The target is nitrate reductase from Pseudomonadota.

Target sequence: MLKTTSRNAGKIEAVRQIKDWTRERFGLDDEVPVMVAEVACGLPGCPPIETIVTFWTAPETRHAFKAFKPATDVTVDDLPPSWMKNAIISDRDDLSCC

Starting nanobody, numbered sequentially along the chain: QVQLVEYGGGSVQAGGYLRLSCVASGSNLIINYAGWYRQAPGKERELVASISSGGSTYYADSVKGRFTISRDNAKNTVYLQMNSLKPEDTAVYYCAAWIYTGGFRVYWGQGTQVTVSS

In silico complex, binder last:
């Protein structure tokens, strides 16, 4: 019988916290979709796990940023400053490593 | 310690072109996001273009189709190719980058003047 690990519960809470920090940092309403995902990276010189945060301020306006660590290790200092909000607009999904 | 240095500014006639470079000096650094900002006299600094670590780009509407941002990760360099320049593009252009060296920090260049004469 499979058990939910404490790491999985910790990841769920970390993801919630990252979403909350992202909404606060960039002034996002509750209606703004925010997504947080971990991506594995095998490239030399890159951290093995990266956390990608994506949010949409309009249907065609996608913002994204990376923290080069697992979601459970992300802190508020890993978020871009608020004035970079438009600098992190992405014209496509960019899941490549660092 | 990381430094960003801009190159390539100068004076040009309307319709001309310039290519700006932003070089990050330092060891074992990864440029996550980099962008070009500009500030004309009496105006707020505005984002012109940005590029992600994977090459995704953003352009302000005022420069779309005329400016192209690119990067060379091996040289830790970010470029801004500025074509079809207009007098309205006259400003100090600043490079800014979100750089990882074990932690993330924002770095700014000193700025380079671009002047477009009619």
């Amino acid at each position: 019988m499979l058990k939910t690990t404490s790491r999985n519960a910790g990841k769920i809470e970390a993801v919630r916290q990252i979403k909350d920090w992202t909404r606060e940092r960039f002034g996002l309403d509750d209606e703004v979709p925010v997504m947080v995902a971990e991506v594995a990276c095998g490239l030399p010189g890159c951290p093995p796990i990266e956390t990608i945060v994506t949010f949409w301020t309009a249907p065609e306006t996608r913002h994204a940023f990376k923290a080069f660590k697992p979601a459970t290790d992300v802190t508020v200092d890993d978020l871009p400053p608020s004035w970079m909000k438009n600098a992190i607009i992405s014209d496509r999904d960019d899941l490549s490593c660092c | 310690q990381v430094q960003l240095v801009e190159y390539g500014g100068g004076s040009v006639q309307a319709g001309g072109y310039l290519r700006l470079s932003c070089v990050a000096s330092g060891s074992n650094l990864i440029i996550n996001y980099a962008g070009w900002y500009r500030q004309a006299p009496g105006k707020e600094r505005e984002l012109v273009a940005s590029i992600s670590s994977g090459g995704s780009t953003y352009y302000a509407d005022s420069v779309k189709g005329r400016f192209t941002i690119s990067r060379d990760n091996a040289k830790n360099t970010v470029y801004l190719q500025m074509n079809s320049l207009k007098p309205e593009d006259t400003a100090v252009y600043y490079c800014a980058a979100w750089i990882y060296t074990g932690g993330f920090r924002v770095y700014w260049g000193q700025g380079t003047q671009v002047t477009v004469s009619s």

All structures and effects described here come from computational prediction, and none has been measured.

The first step is W98R on the binder, and predicted affinity decreases relative to the starting design. This CDR3 tryptophan lies against the target's D78, L79, P80 and M84, whereas the arginine variant has no reliable pose. Despite the nearby aspartate, a flexible, charged side chain probably replaces a broad ring poorly on this mostly nonpolar patch.

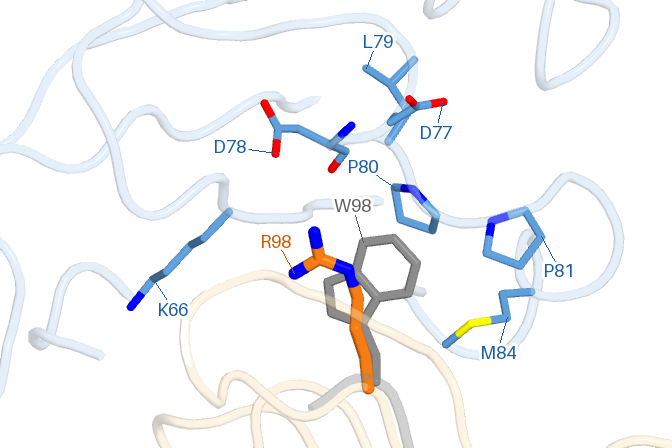
W98R overlaid on the earlier pose near target D78, L79, P80 and M84, with the old side chain gray, the new one orange and target residues blue. Dashes in these pictures mark polar contacts in a single prediction; a bond that most other predictions lack is treated as absent in the text.

S50V on the binder: predicted binding is down against the running best, still the starting design. S50, in CDR2, touches the target's A87 and hydrogen-bonds to its backbone. Valine has no hydroxyl to make that bond, which may be why the complex becomes uncertain.

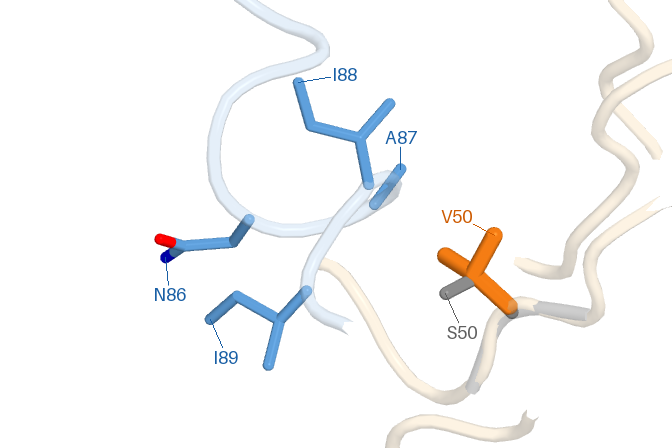
S50V overlaid on the earlier pose, beside target N86, A87 and I88.

Next comes S53Q in CDR2, and the predicted outcome is a loss of affinity. The serine only grazes the target's K66, D94 and C98, yet the glutamine variant cannot be placed with confidence. Such light contacts do not explain the loss, though room may be limited.

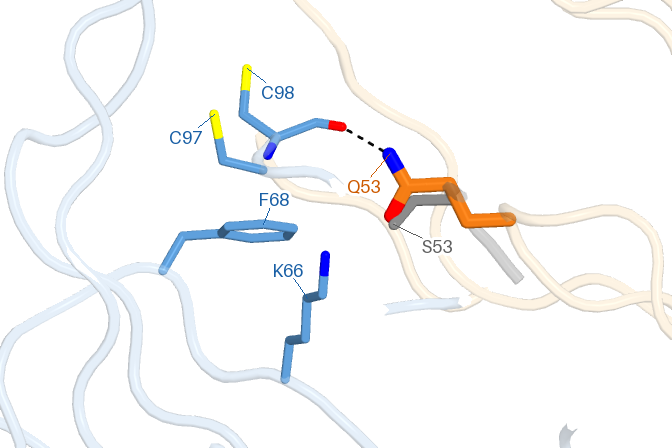
S53Q near target K66, F68 and C98.

Consider Y100R, which is predicted to hurt binding. The CDR3 tyrosine rests on the target's P47 and F68, both natural partners for an aromatic ring. Arginine brings a charge to that nonpolar surface, a likely mismatch, and no dependable pose emerges.

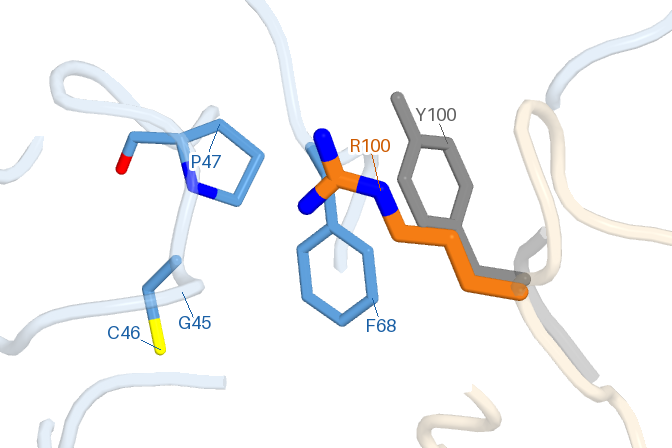
Y100R overlaid on the earlier pose, beside target P47 and F68.

S56R yields a binder expected to grip the target less firmly than the running best. S56, in CDR2, sits against the target's S90 and hydrogen-bonds to it. With arginine the docking is unresolved, suggesting that a long side chain cannot reproduce this short polar contact, even on a target loop rich in aspartates.

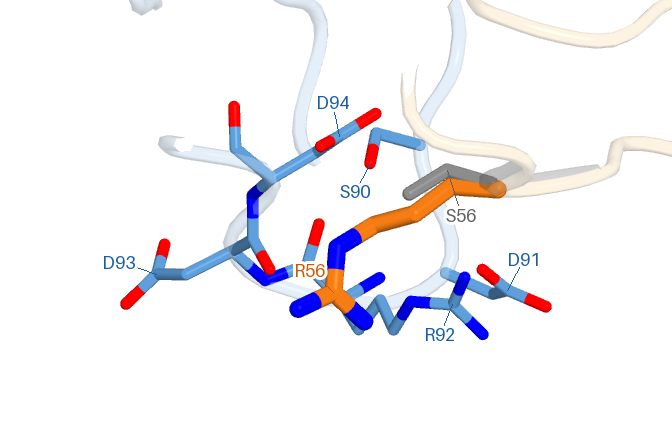
S56R overlaid on the earlier pose, near target S90, D91, R92 and D94.

With Y100I on the binder, computed affinity falls relative to the running best. Isoleucine is nonpolar, but it yields no trustworthy pose to replace the tyrosine's contact with target P47 and F68. Since arginine also loses here, the flat ring seems to matter more than hydrophobicity alone.

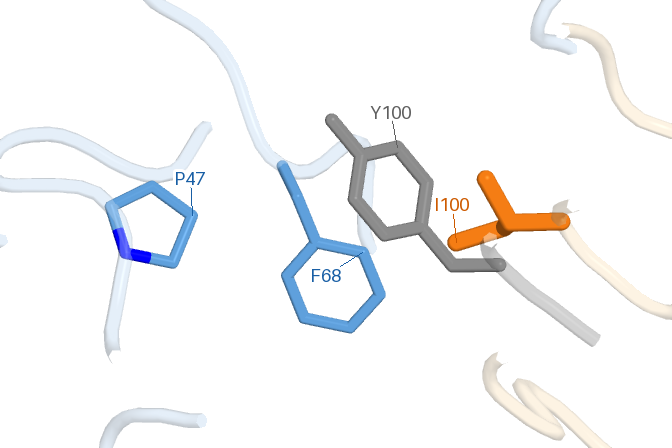
Y100I beside target P47 and F68.

S50I on the binder: modelled binding goes down. Like valine, isoleucine removes the hydroxyl that bonds to the backbone of target A87, and the binder's placement is again uncertain. Either the missing bond or the added branched bulk could account for both results.

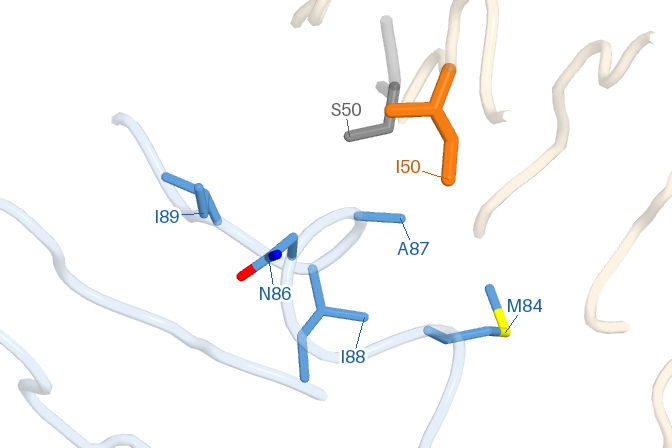
S50I near target M84, A87 and I88.

The next change is Y33L in CDR1, and the predicted outcome is a large gain of affinity. The tyrosine hydrogen-bonds to the backbone of target A64 and touches A64, F65 and I88. Leucine gives up that bond and settles against A87 and I88, while the binder's W98 loses touch with target D78. A compact aliphatic side chain may fit this nonpolar stretch of helix better, although the contacts alone do not explain so large a gain. Y33L is carried forward in the new running best.

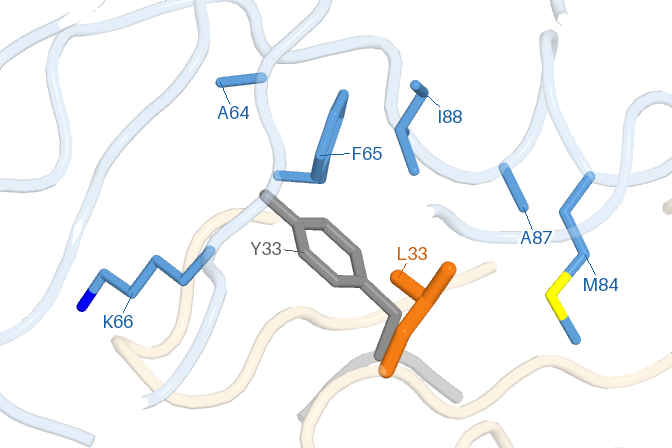
Y33L among target A64, F65, A87 and I88.

Take G55Y, which leaves predicted binding about the same. In the running best, this CDR2 glycine hydrogen-bonds through its backbone to the target's R92. Tyrosine merely brushes R92, so the ring appears to be tolerated without adding anything, and the bond seems dispensable. Glycine stays.

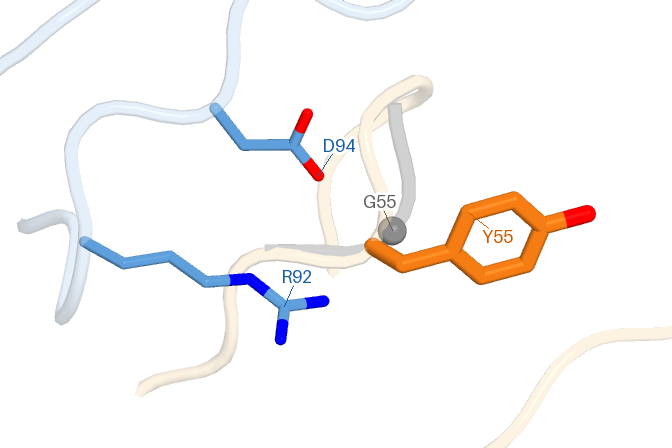
G55Y near target R92 and D94.

Y58L yields a binder predicted to hold the target far less firmly than the running best. Y58, in CDR2, leans on the target's I89, and the leucine variant has no convincing pose. The shorter side chain may fail to cover I89. The same substitution that helps at binder position 33 thus has the opposite effect here.

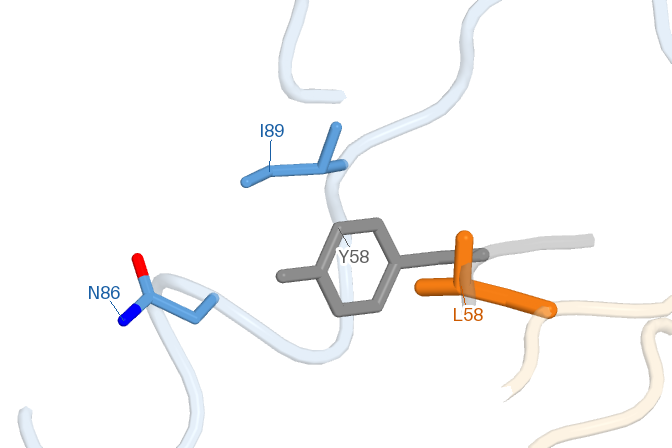
Y58L beside target N86 and I89.

S50V returns, now on the binder carrying Y33L, and predicted affinity drops sharply. The serine still touches target A87 and bonds to its backbone, and valine again leaves the complex unresolved. The preference for a small hydroxyl side chain appears to hold in both backgrounds.

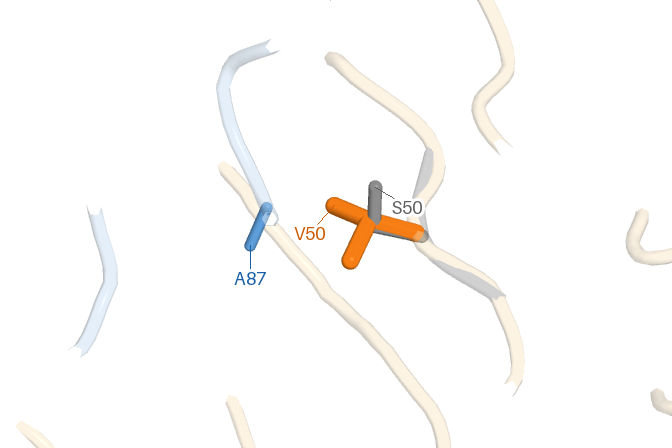
S50V overlaid on the earlier pose, beside target A87.

S53F on the binder: computed binding is far down against the running best. In this background S53 contacts the target's terminal C98 and hydrogen-bonds to its backbone. Phenylalanine cannot supply that bond and gives no reliable pose. Because polar glutamine also loses, excess size is a plausible shared cause.

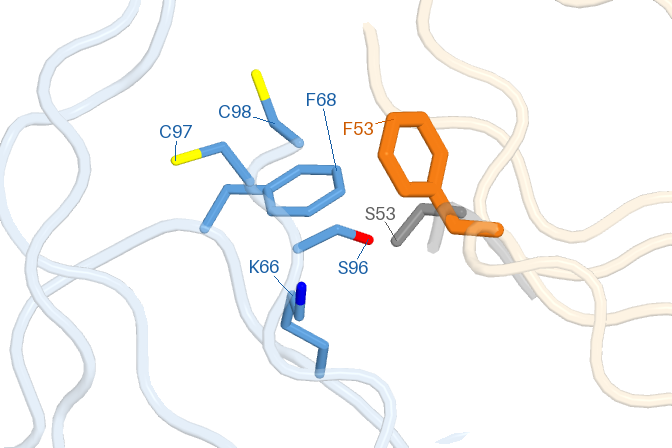
S53F near target K66, F68 and C98.

The following step is N32S in CDR1, with a gain of affinity as the predicted outcome. The asparagine hydrogen-bonds to the backbone of target K66 and touches F68, while the serine keeps no consistent contact. Elsewhere, binder L33 picks up target P80, but binder L47 leaves A87, S52 loses its bond to D94, and S53 loses its bond to C98. These mostly lost contacts do not explain the improvement, though a smaller residue might let the loop settle differently. N32S joins Y33L in the running best.

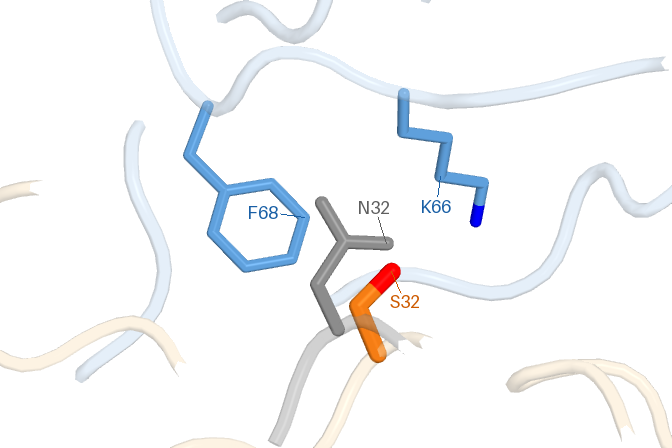
N32S beside target K66 and F68.

Now consider W98L, which is predicted to hurt binding badly. The tryptophan here spans the target's L79, P80, P81 and M84, and with leucine the binder cannot be confidently placed. As both a charged and a smaller nonpolar replacement lose, the patch probably needs the wide ring, which is well suited to lying against prolines.

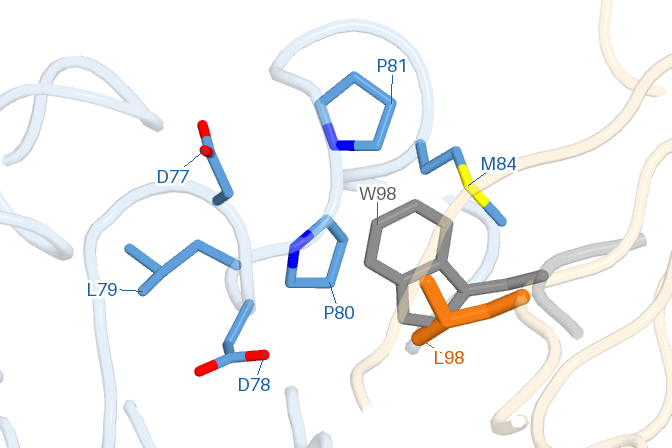
W98L near target L79, P80, P81 and M84.

G54R yields a binder expected to grip much less firmly than the running best. This CDR2 glycine hydrogen-bonds through its backbone to the target's D94. Arginine could in principle pair with that aspartate, but no credible pose results. The loop may need glycine's flexibility, or simply lack room for so long a side chain.

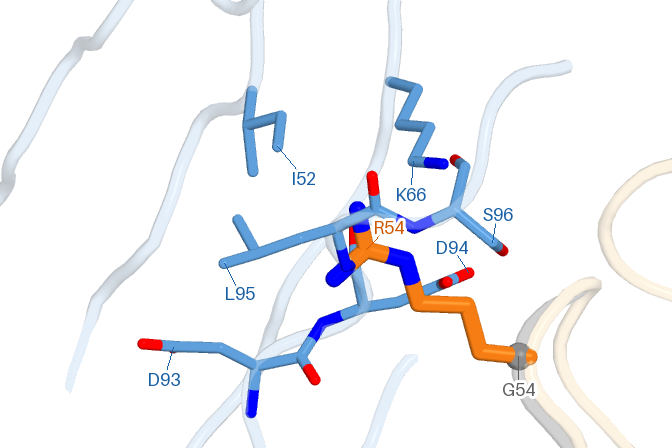
G54R overlaid on the earlier pose, near target K66, D93 and D94.

With S52L on the binder, predicted affinity increases greatly relative to the running best. This CDR2 serine has had no stable target contact since N32S, and leucine now reaches the target's I88. Binder L33 trades target P80 for M84, L47 regains A87, and S53 recovers its bond to the backbone of C98. The likely benefit is that an idle polar residue becomes a second leucine against I88, helping to seat its neighbours. S52L is kept.

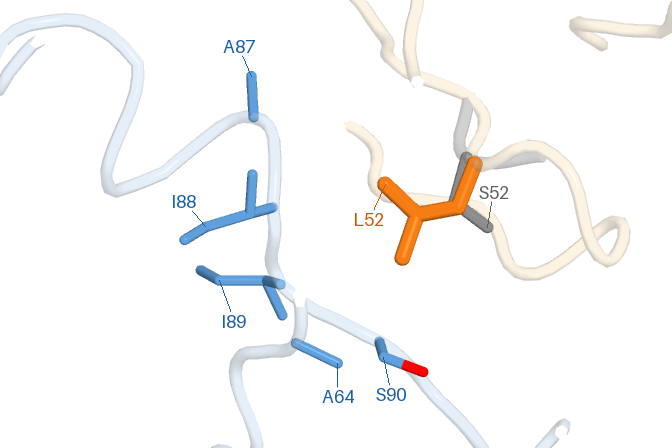
S52L near target A64, A87 and I88.

The best design overall combines N32S, Y33L and S52L. It is predicted to bind far better than the starting nanobody, and its modelled interface is confident.

Final sequence: QVQLVEYGGGSVQAGGYLRLSCVASGSNLIISLAGWYRQAPGKERELVASILSGGSTYYADSVKGRFTISRDNAKNTVYLQMNSLKPEDTAVYYCAAWIYTGGFRVYWGQGTQVTVSS

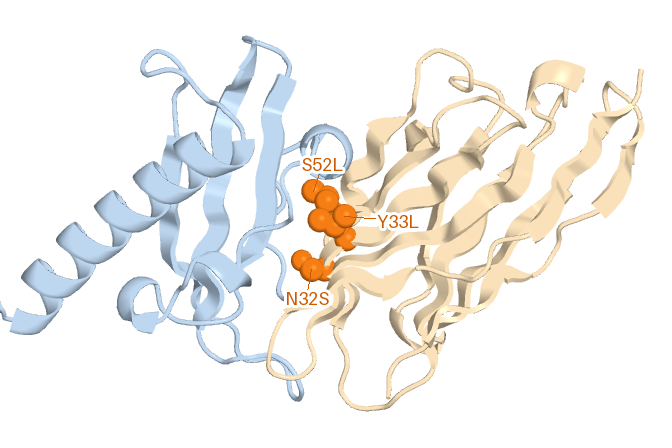
The whole final complex, with the target pale blue, the binder pale orange and the side chains that differ from the start as orange spheres.

For this target, the predictions favor nonpolar coverage of the stretch from L79 to I89. Leucines at binder positions 33 and 52 meet target I88, with L33 also reaching M84. Aromatic rings are preferred at binder W98, over target L79, P80, P81 and M84, at Y58, against target I89, and at Y100, against target F68. Binder I30 and F104 also contact F68, binder Y37, V106 and W108 surround target W83, and framework L47 meets target N86 and A87, but these binder positions remain untested.

Around those contacts, the predictions favor small residues. Binder S50 and S53 bond to the backbone of target A87 and C98, respectively, and S56 bonds to target S90. Glycine is preferred to arginine at binder position 54, and serine to asparagine at 32, where it touches target F68 in the final model. The changes to avoid are enlarging binder residues 50, 53, 54 or 56, replacing the rings at 58, 98 or 100 with aliphatic side chains, and introducing arginine, which lowers predicted affinity wherever it is tried, even near the target's aspartates.